The target is a bacterial plasmid stabilization protein, shown here in a stretch that may be a single domain.

Target sequence: MKILFSKKAEKYLASLPPRIALHILDRIQKIPEGDIKPLSGRKGEYRLRMGKYRVLFFIEKEDIYVVKIDTRGDIYKH

The binder is a minibinder of 86 residues, built mostly from helices.

Starting binder sequence: MKRFIALLDKAKTADEAFNIYLENIDRPYEEDVEAMFKALKGSPKGKGKSDEELRDEAEMEVTAEWNMIEKYLMRLVARLKALENQ

Here is the predicted structure of the unmutated complex.
Amino acid sequence: MKILFSKKAEKYLASLPPRIALHILDRIQKIPEGDIKPLSGRKGEYRLRMGKYRVLFFIEKEDIYVVKIDTRGDIYKH
Amino acid sequence: MKRFIALLDKAKTADEAFNIYLENIDRPYEEDVEAMFKALKGSPKGKGKSDEELRDEAEMEVTAEWNMIEKYLMRLVARLKALENQ
């Protein structure tokens, strides 16, 4: 199992305090554990939630692809 | 979340401050939004607004509260790190 990050997700993590970024990374590595829901109408796309943080990802061939990370509670509207 | 800021103020090191914050970051966000929604709906601010409008406002307010707490955390961490280097 590999975890791959989009350029936007990498940039966002780099902008966070390192301790917070490491916490988010630890929870991503524990997928499918955590507060995860599939996105309606989007095949294979999921959302992992930690407080205000959202991790949008998809799974392909047992690999996890992190599409973006943000802090908005309305990730479903984007 | 004045109670949460009071907990952060008890931290004696930057690492302790982060631990306090991060222990609370995993709680379900939808539960916070639902609690805020109910508070807004039962208040004068909710008069004349639809449930959809109040949920949007609740989401914005919960996010703003977490943003404020994290900003406070980072200021606290900076002060604690300065003391640790002295």

Every structure here is modeled, and every verdict on binding is computed from such models; nothing has been measured.

The site on the target is rich in positive charge. R19, I20, H23 and R27 lie on helices, R49, M50 and Y53 on strands, and P17, D35, G51 and K52 in loops. The basic residues call for acidic partners, while P17, I20, M50 and Y53 offer nonpolar surface. The starting binder meets this site mainly with its helices 2 and 4. On helix 2, D15 forms a salt bridge with the target's R19, and F18, L22 and I25 supply nonpolar contact. On helix 4, W66, N67 and E70 gather around the target's K52.

Each candidate below is made from the incumbent, the best design so far, and replaces it only if its predicted binding is better.

## Candidate 1: D15N + N19L

Both mutations are on the binder's helix 2, and both old residues engage the target's R19: D15 through a salt bridge, N19 through a hydrogen bond. D15N keeps a similar size but removes the charge; N19L swaps a polar side chain for a nonpolar one.

Predicted affinity is lower, and the starting design remains the incumbent. The model does not place this candidate reliably, so its new contacts cannot be read. A likely reason is that neither new side chain can offer R19 a negative charge.

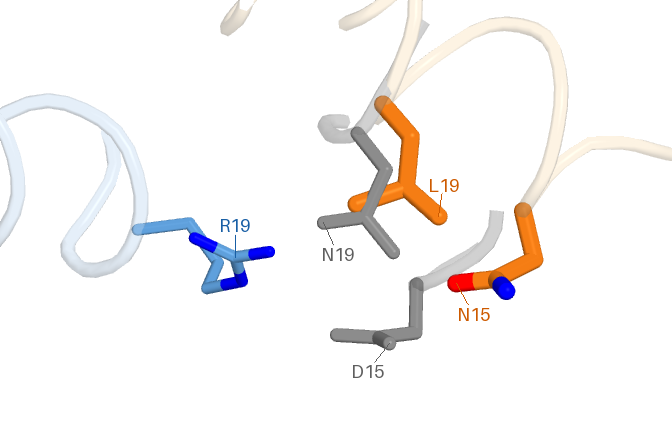
D15N and N19L on the binder, drawn with the target's R19. Here and below, any dashes link polar atoms that lie close in one sampled model; the text counts only contacts that most of the models share.

## Candidate 2: Y21H + L22F

These neighbors also sit on helix 2. Y21 packs against the target's I20, and L22 lies against R19, I20 and H23.

The pair is predicted to boost binding, and this candidate becomes the incumbent. H21 has no lasting contact with the target, while F22 covers the same three residues as L22 did. Nearby, I25 gains contact with G51 but loses H23 and Y53, and E30 is no longer close to D35, a residue of like charge. The larger, aromatic F22 may fill its place more fully, but the two mutations are not separated here.

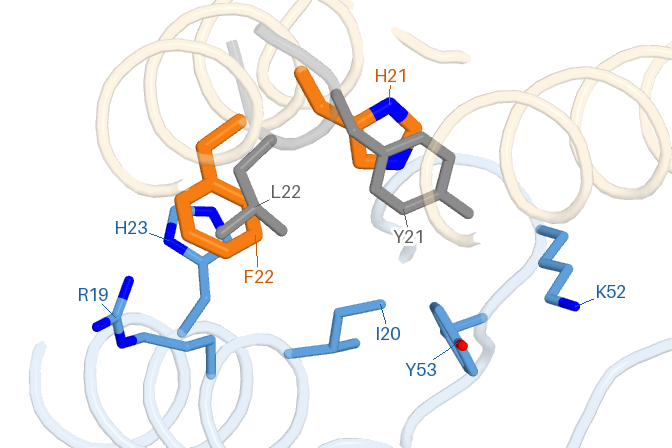
Y21H and L22F on the binder, with R19, I20, H23, K52 and Y53 of the target.

## Candidate 3: F18E + E70A

F18, on helix 2, packs against the target's R19. E70, on helix 4, does several jobs: it lies against I20, forms a salt bridge with K52 and hydrogen-bonds to Y53. F18E brings in a negative charge, and E70A cuts a long acidic side chain down to a methyl group.

Predicted affinity is much lower, so the incumbent stays. No trustworthy placement emerges for either new residue. Alanine cannot replace the charge or the hydrogen bond of E70, which probably accounts for part of the loss; the share due to F18E is unknown.

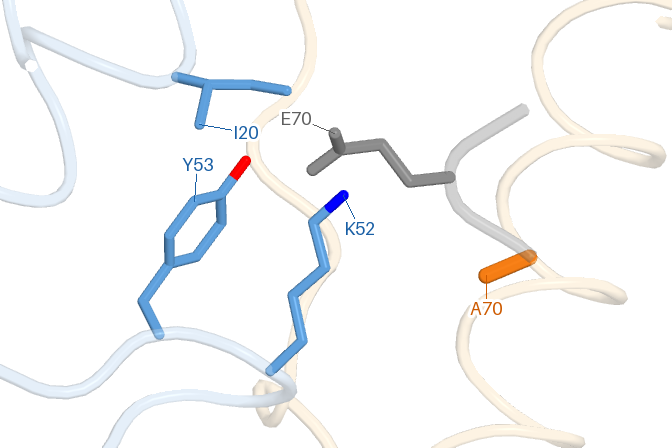
E70A on the binder, drawn with I20, K52 and Y53 of the target.

## Candidate 4: T63V + N67D

Both positions are on helix 4. T63 packs against the target's K52 and R72; N67 packs against K52 and hydrogen-bonds to it.

Predicted affinity is higher, and this candidate takes over as the incumbent. V63 keeps both of T63's contacts, and D67 now forms a salt bridge with K52 while still packing on it. E70 also gains contact with Y53, whereas M60 loses Y76. The new negative charge opposite a lysine is a plausible source of the gain, though T63V may contribute.

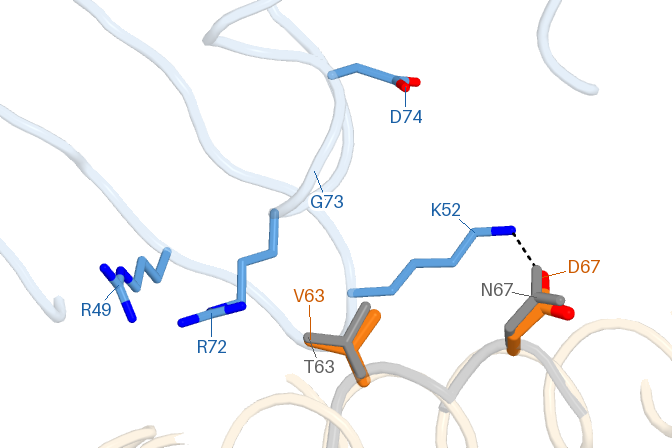
T63V and N67D on the binder, with R49, K52, R72, G73 and D74 of the target.

## Candidate 5: D56Y + W66T

D56, on helix 4, forms a salt bridge with the target's R72. Further along the same helix, W66 packs against G51 and K52. One mutation trades an acid for an aromatic residue, the other an aromatic residue for a small polar one.

The pair is predicted to diminish binding severely, and the incumbent is kept. Y56 moves onto I75, and T66 reaches only K52. On helix 2, N19 loses its hydrogen bond to R19, and I25 exchanges M50 and G51 for H23. Losing a charge pair and a broad nonpolar surface together likely explains much of this.

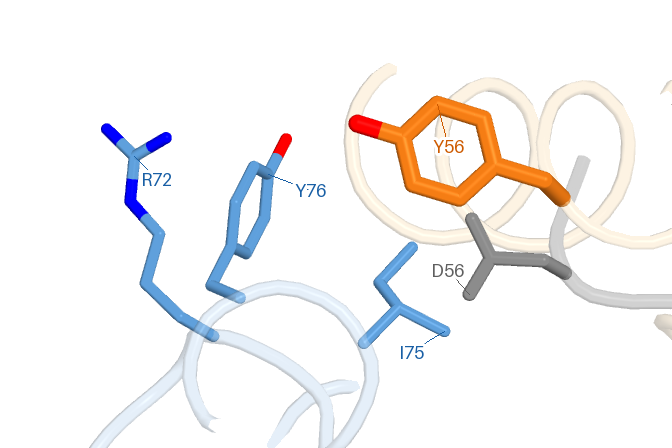
D56Y on the binder, with R72, I75 and Y76 of the target.

## Candidate 6: Y29F

Y29 lies in the loop after helix 2. Its backbone hydrogen-bonds to the target's D35, while its side chain packs against R49 and hydrogen-bonds to it. The mutation removes only the hydroxyl group.

Predicted affinity is essentially unchanged, and the incumbent stays in place. F29 retains the backbone hydrogen bond and the packing on R49, losing just the side chain's hydrogen bond. In this setting, the aromatic ring seems to matter more than the hydroxyl.

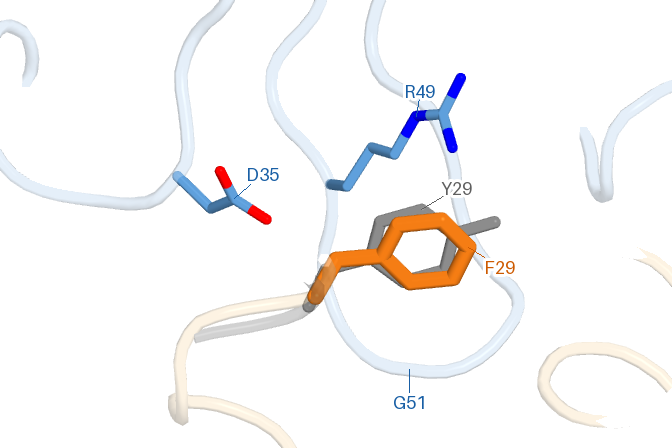
Y29F on the binder, with D35, R49 and G51 of the target.

## Candidate 7: I25P + D67S

I25, on helix 2, packs against the target's M50 and G51. D67, on helix 4, packs against K52 and forms a salt bridge with it. The candidate puts a proline within a helix and a small neutral residue opposite the lysine.

Binding is predicted to be far weaker; the incumbent holds. The modeled placement is too uncertain to show what P25 or S67 touches. Proline tends to disrupt helices, and serine lacks the charge to pair with K52, so either mutation could be harmful.

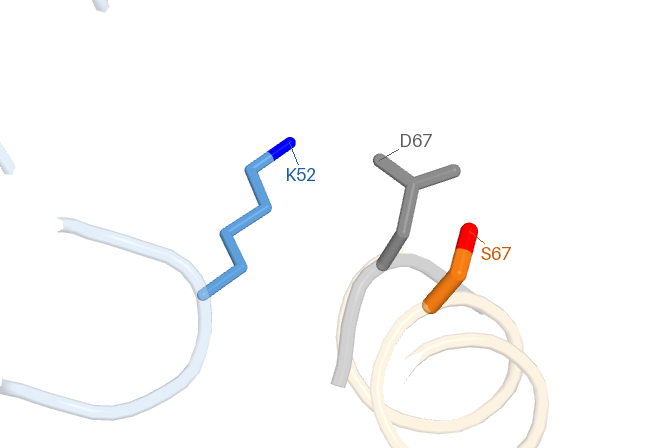
D67S on the binder, drawn with K52 of the target.

## Candidate 8: W66F

W66 on helix 4 still packs against the target's G51 and K52. This single mutation exchanges it for a smaller aromatic residue.

It is predicted to boost binding, and the candidate becomes the incumbent. F66 touches the same two residues. Elsewhere, A64 gains contact with I75, and the backbone of Y29 loses its hydrogen bond to D35. Phenylalanine's smaller ring may simply fit better here, although the contact list alone does not explain the gain.

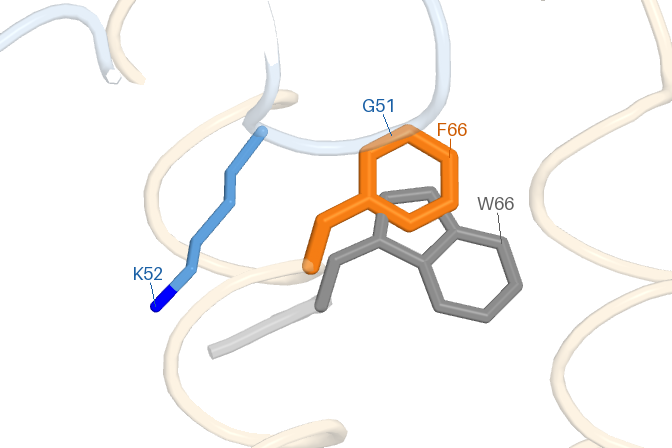
W66F on the binder, with G51 and K52 of the target.

## Candidate 9: D56E + E70G

D56 forms its salt bridge with the target's R72. E70 packs against I20 and Y53, pairs with K52 and hydrogen-bonds to Y53. D56E lengthens an acid without changing its charge, while E70G removes a side chain altogether.

Predicted affinity is much lower, and the incumbent remains. Again, no reliable contacts can be assigned to the new residues. The loss of everything E70's side chain provides is the likelier cause, but D56E cannot be cleared.

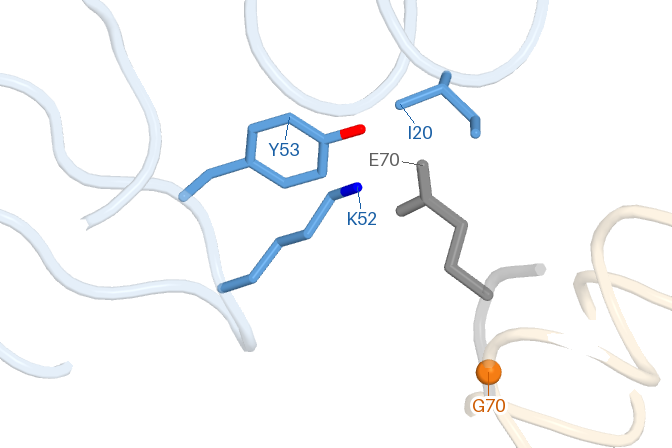
E70G on the binder, drawn with I20, K52 and Y53 of the target.

## Candidate 10: P28L

P28 sits in the loop just after helix 2, where it packs against the target's D35. The mutation replaces a rigid residue with a flexible nonpolar one.

This change is predicted to diminish binding, so the incumbent stands. L28 finds no lasting contact, and the binder shifts on the target. The side chain of D26 now hydrogen-bonds to the backbone of G51 instead of to H23, and Y29 packs on K52. N19 loses R19, and I25 loses M50. Proline's rigidity may help hold this loop in place.

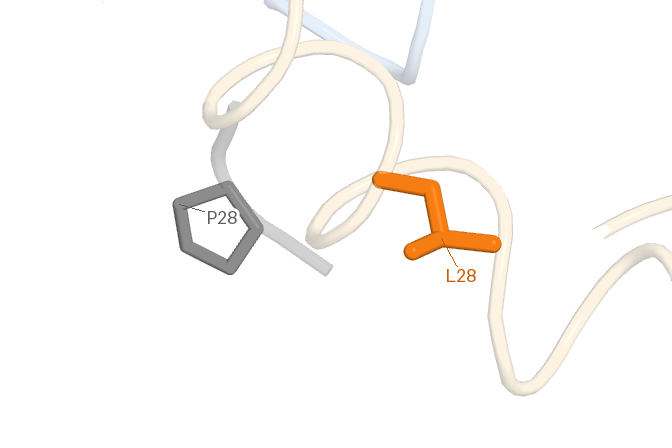
P28L on the binder, with no target residue close enough to be drawn.

## Candidate 11: E59R + D67I

Both residues are acids on helix 4. E59 forms salt bridges with the target's R47 and R49. D67 pairs with K52, packs against K52 and Y76, and hydrogen-bonds to Y76.

The predicted loss of affinity is large, and the incumbent is retained. The binder adopts a different placement, in which R59 has no steady partner and I67 packs against R19 and H23. An arginine facing two arginines should repel them, and isoleucine cannot pair with K52; the two effects are not separated.

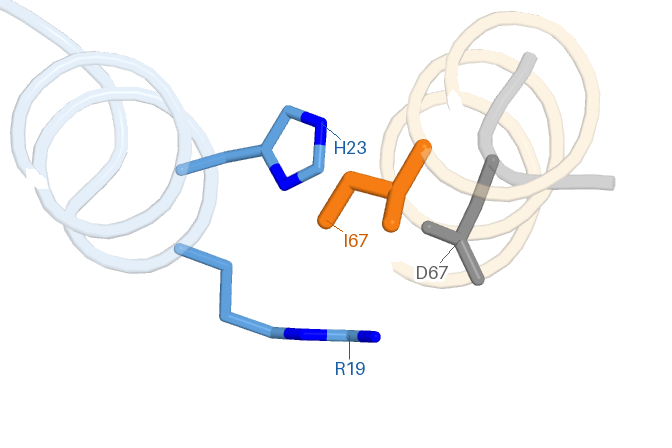
D67I on the binder, with R19 and H23 of the target.

## Candidate 12: D15L + F18Q

D15 holds the target's R19 in a salt bridge, and F18, one helical turn along, packs against R19 and I20. This candidate makes the charged position nonpolar and the nonpolar position polar.

Predicted affinity falls far below that of the incumbent, which stays. The model is not sure enough of the complex to reveal new contacts. Together the mutations remove the charge that pairs with R19 and the aromatic surface beside it, a likely reason for the drop.

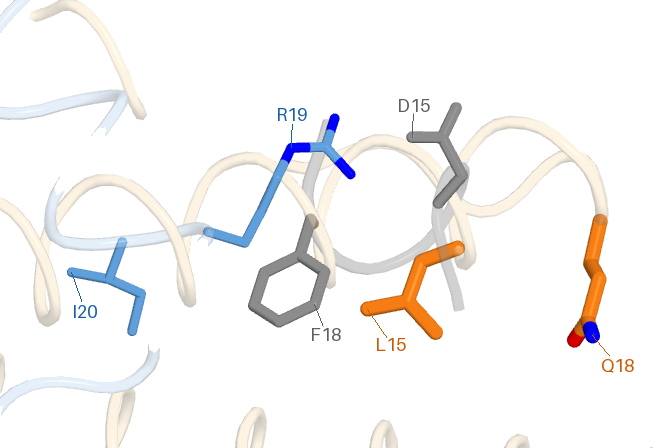
D15L and F18Q on the binder, drawn with R19 and I20 of the target.

## Candidate 13: F22Y

F22 on helix 2 packs against the target's R19, I20 and H23. The mutation adds a single hydroxyl group to the ring.

Alone, it is predicted to diminish binding greatly, and the incumbent is unchanged. Y22 has no dependable placement, so the contacts do not explain the result. The added polar group may be poorly tolerated in this packed spot.

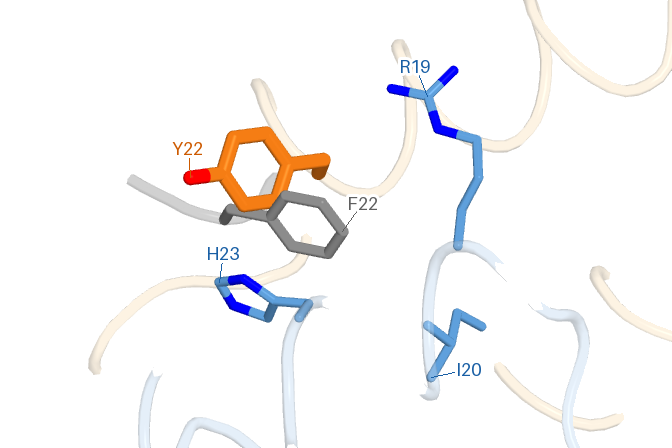
F22Y on the binder, with R19, I20 and H23 of the target.

## Candidate 14: F66M + M74R

On helix 4, F66 packs against the target's G51 and K52, and M74 packs against P17. The first mutation gives up an aromatic ring, and the second puts a positive charge where a nonpolar side chain had been.

Binding is predicted to be much weaker, leaving the incumbent in place. Neither new residue is positioned with any certainty. Arginine is a poor substitute for methionine against a nonpolar proline, but the loss of the ring at 66 could matter as much.

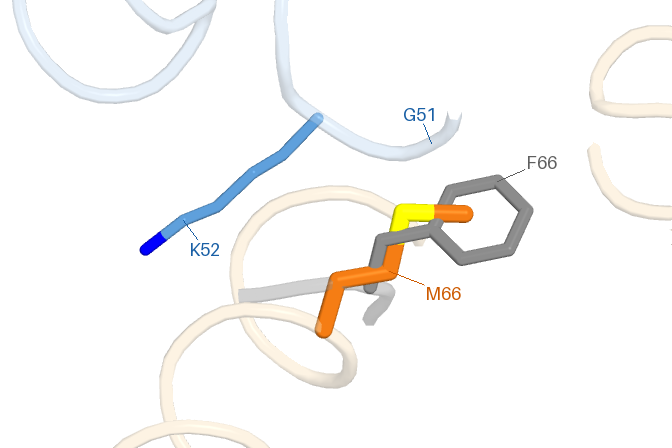
F66M on the binder, with G51 and K52 of the target.

## Candidate 15: I25M + K81E

I25 packs against the target's M50 and G51, and its backbone hydrogen-bonds to the backbone of G51. K81, far along helix 4, has no steady contact with the target.

Predicted affinity is higher, and this candidate becomes the incumbent. M25 reaches H23, M50 and Y53 and keeps the backbone hydrogen bond, while E81 still touches nothing. N19 loses its hydrogen bond to R19, and A64 its contact with I75. The longer, flexible methionine probably helps by covering more nonpolar surface, though K81E is not tested separately.

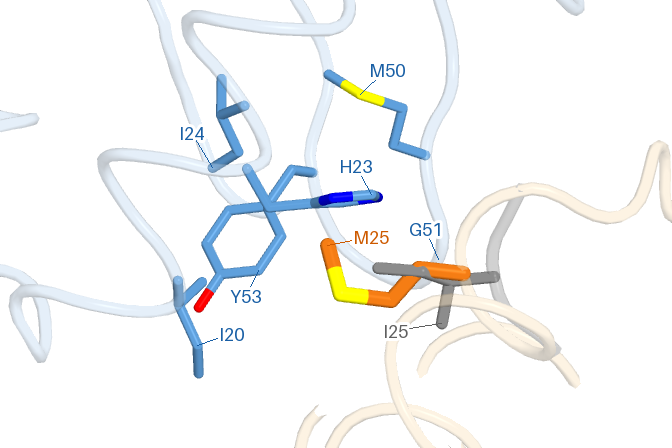
I25M on the binder, with I20, H23, I24, M50, G51 and Y53 of the target.

## Candidate 16: H21Y + Y29F

H21, on helix 2, has no steady contact with the target. Y29, in the following loop, packs against R49 and G51. H21Y restores the starting residue at that position, and Y29F again removes a hydroxyl.

Predicted affinity is much lower, and the incumbent remains. Y21 makes only marginal contact with I20, while F29 keeps its packing and gains a backbone hydrogen bond to D35. Elsewhere, E30 loses its salt bridge with R49, and V63 and D67 no longer pack on K52. Since Y29F alone changed little in an earlier incumbent, H21Y is the likelier problem, but this is not certain.

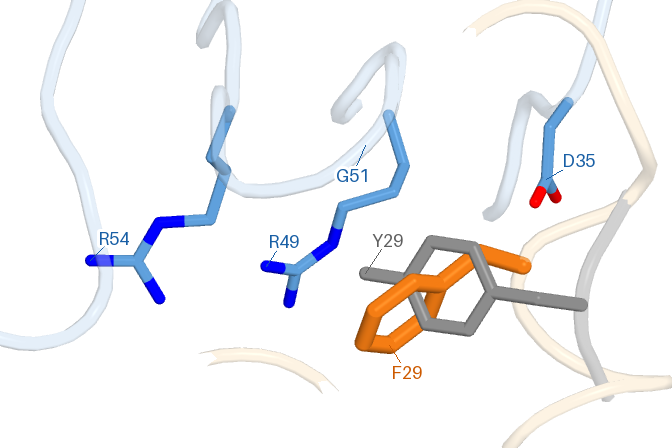
Y29F on the binder, with D35, R49, G51 and R54 of the target.

## The best design

The best design is candidate 15, whose predicted affinity is far higher than that of the starting binder. It carries Y21H, L22F, I25M, T63V, W66F, N67D and K81E.

Final binder sequence: MKRFIALLDKAKTADEAFNIHFENMDRPYEEDVEAMFKALKGSPKGKGKSDEELRDEAEMEVVAEFDMIEKYLMRLVARLEALENQ

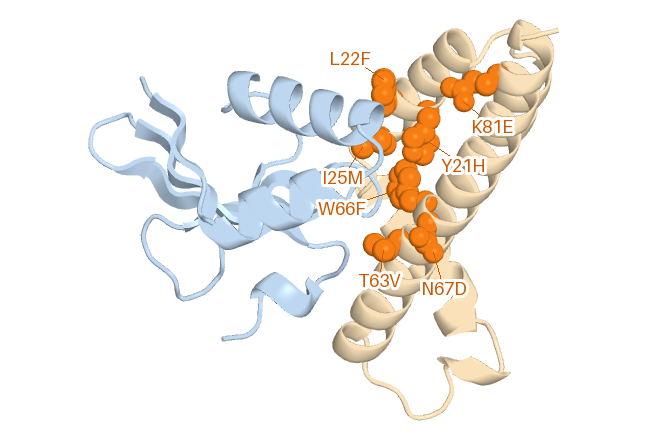
The whole final complex, with the target in pale blue, the binder in pale orange and the side chains changed from the start as orange spheres.

## What this target wants from a binder

The predictions favor acids facing the target's basic residues. D67 and E70 both pair with K52, D15 with R19, and E59 with R49. Replacing any of these acids lowers predicted affinity, though always alongside another mutation. D26 and E30 also form salt bridges, with R27 and with K37 and R49, but they are never tested.

Between these charges, the predictions favor nonpolar side chains. Position 22 suits phenylalanine, and tyrosine there is harmful on its own. Position 66 prefers phenylalanine to tryptophan, again in a single-mutation test; threonine and methionine fare badly there, but only in pairs. Position 25 appears to want a long, flexible nonpolar residue such as methionine, and F18 and M74 seem best left nonpolar. At position 29 an aromatic ring is present throughout, and P28 is worth keeping.

What to avoid, then, is a positive charge facing the target's arginines, a neutral residue opposite K52, a polar group in the nonpolar patches, and proline within helix 2. Where mutations were paired, these remain cautions to test one at a time.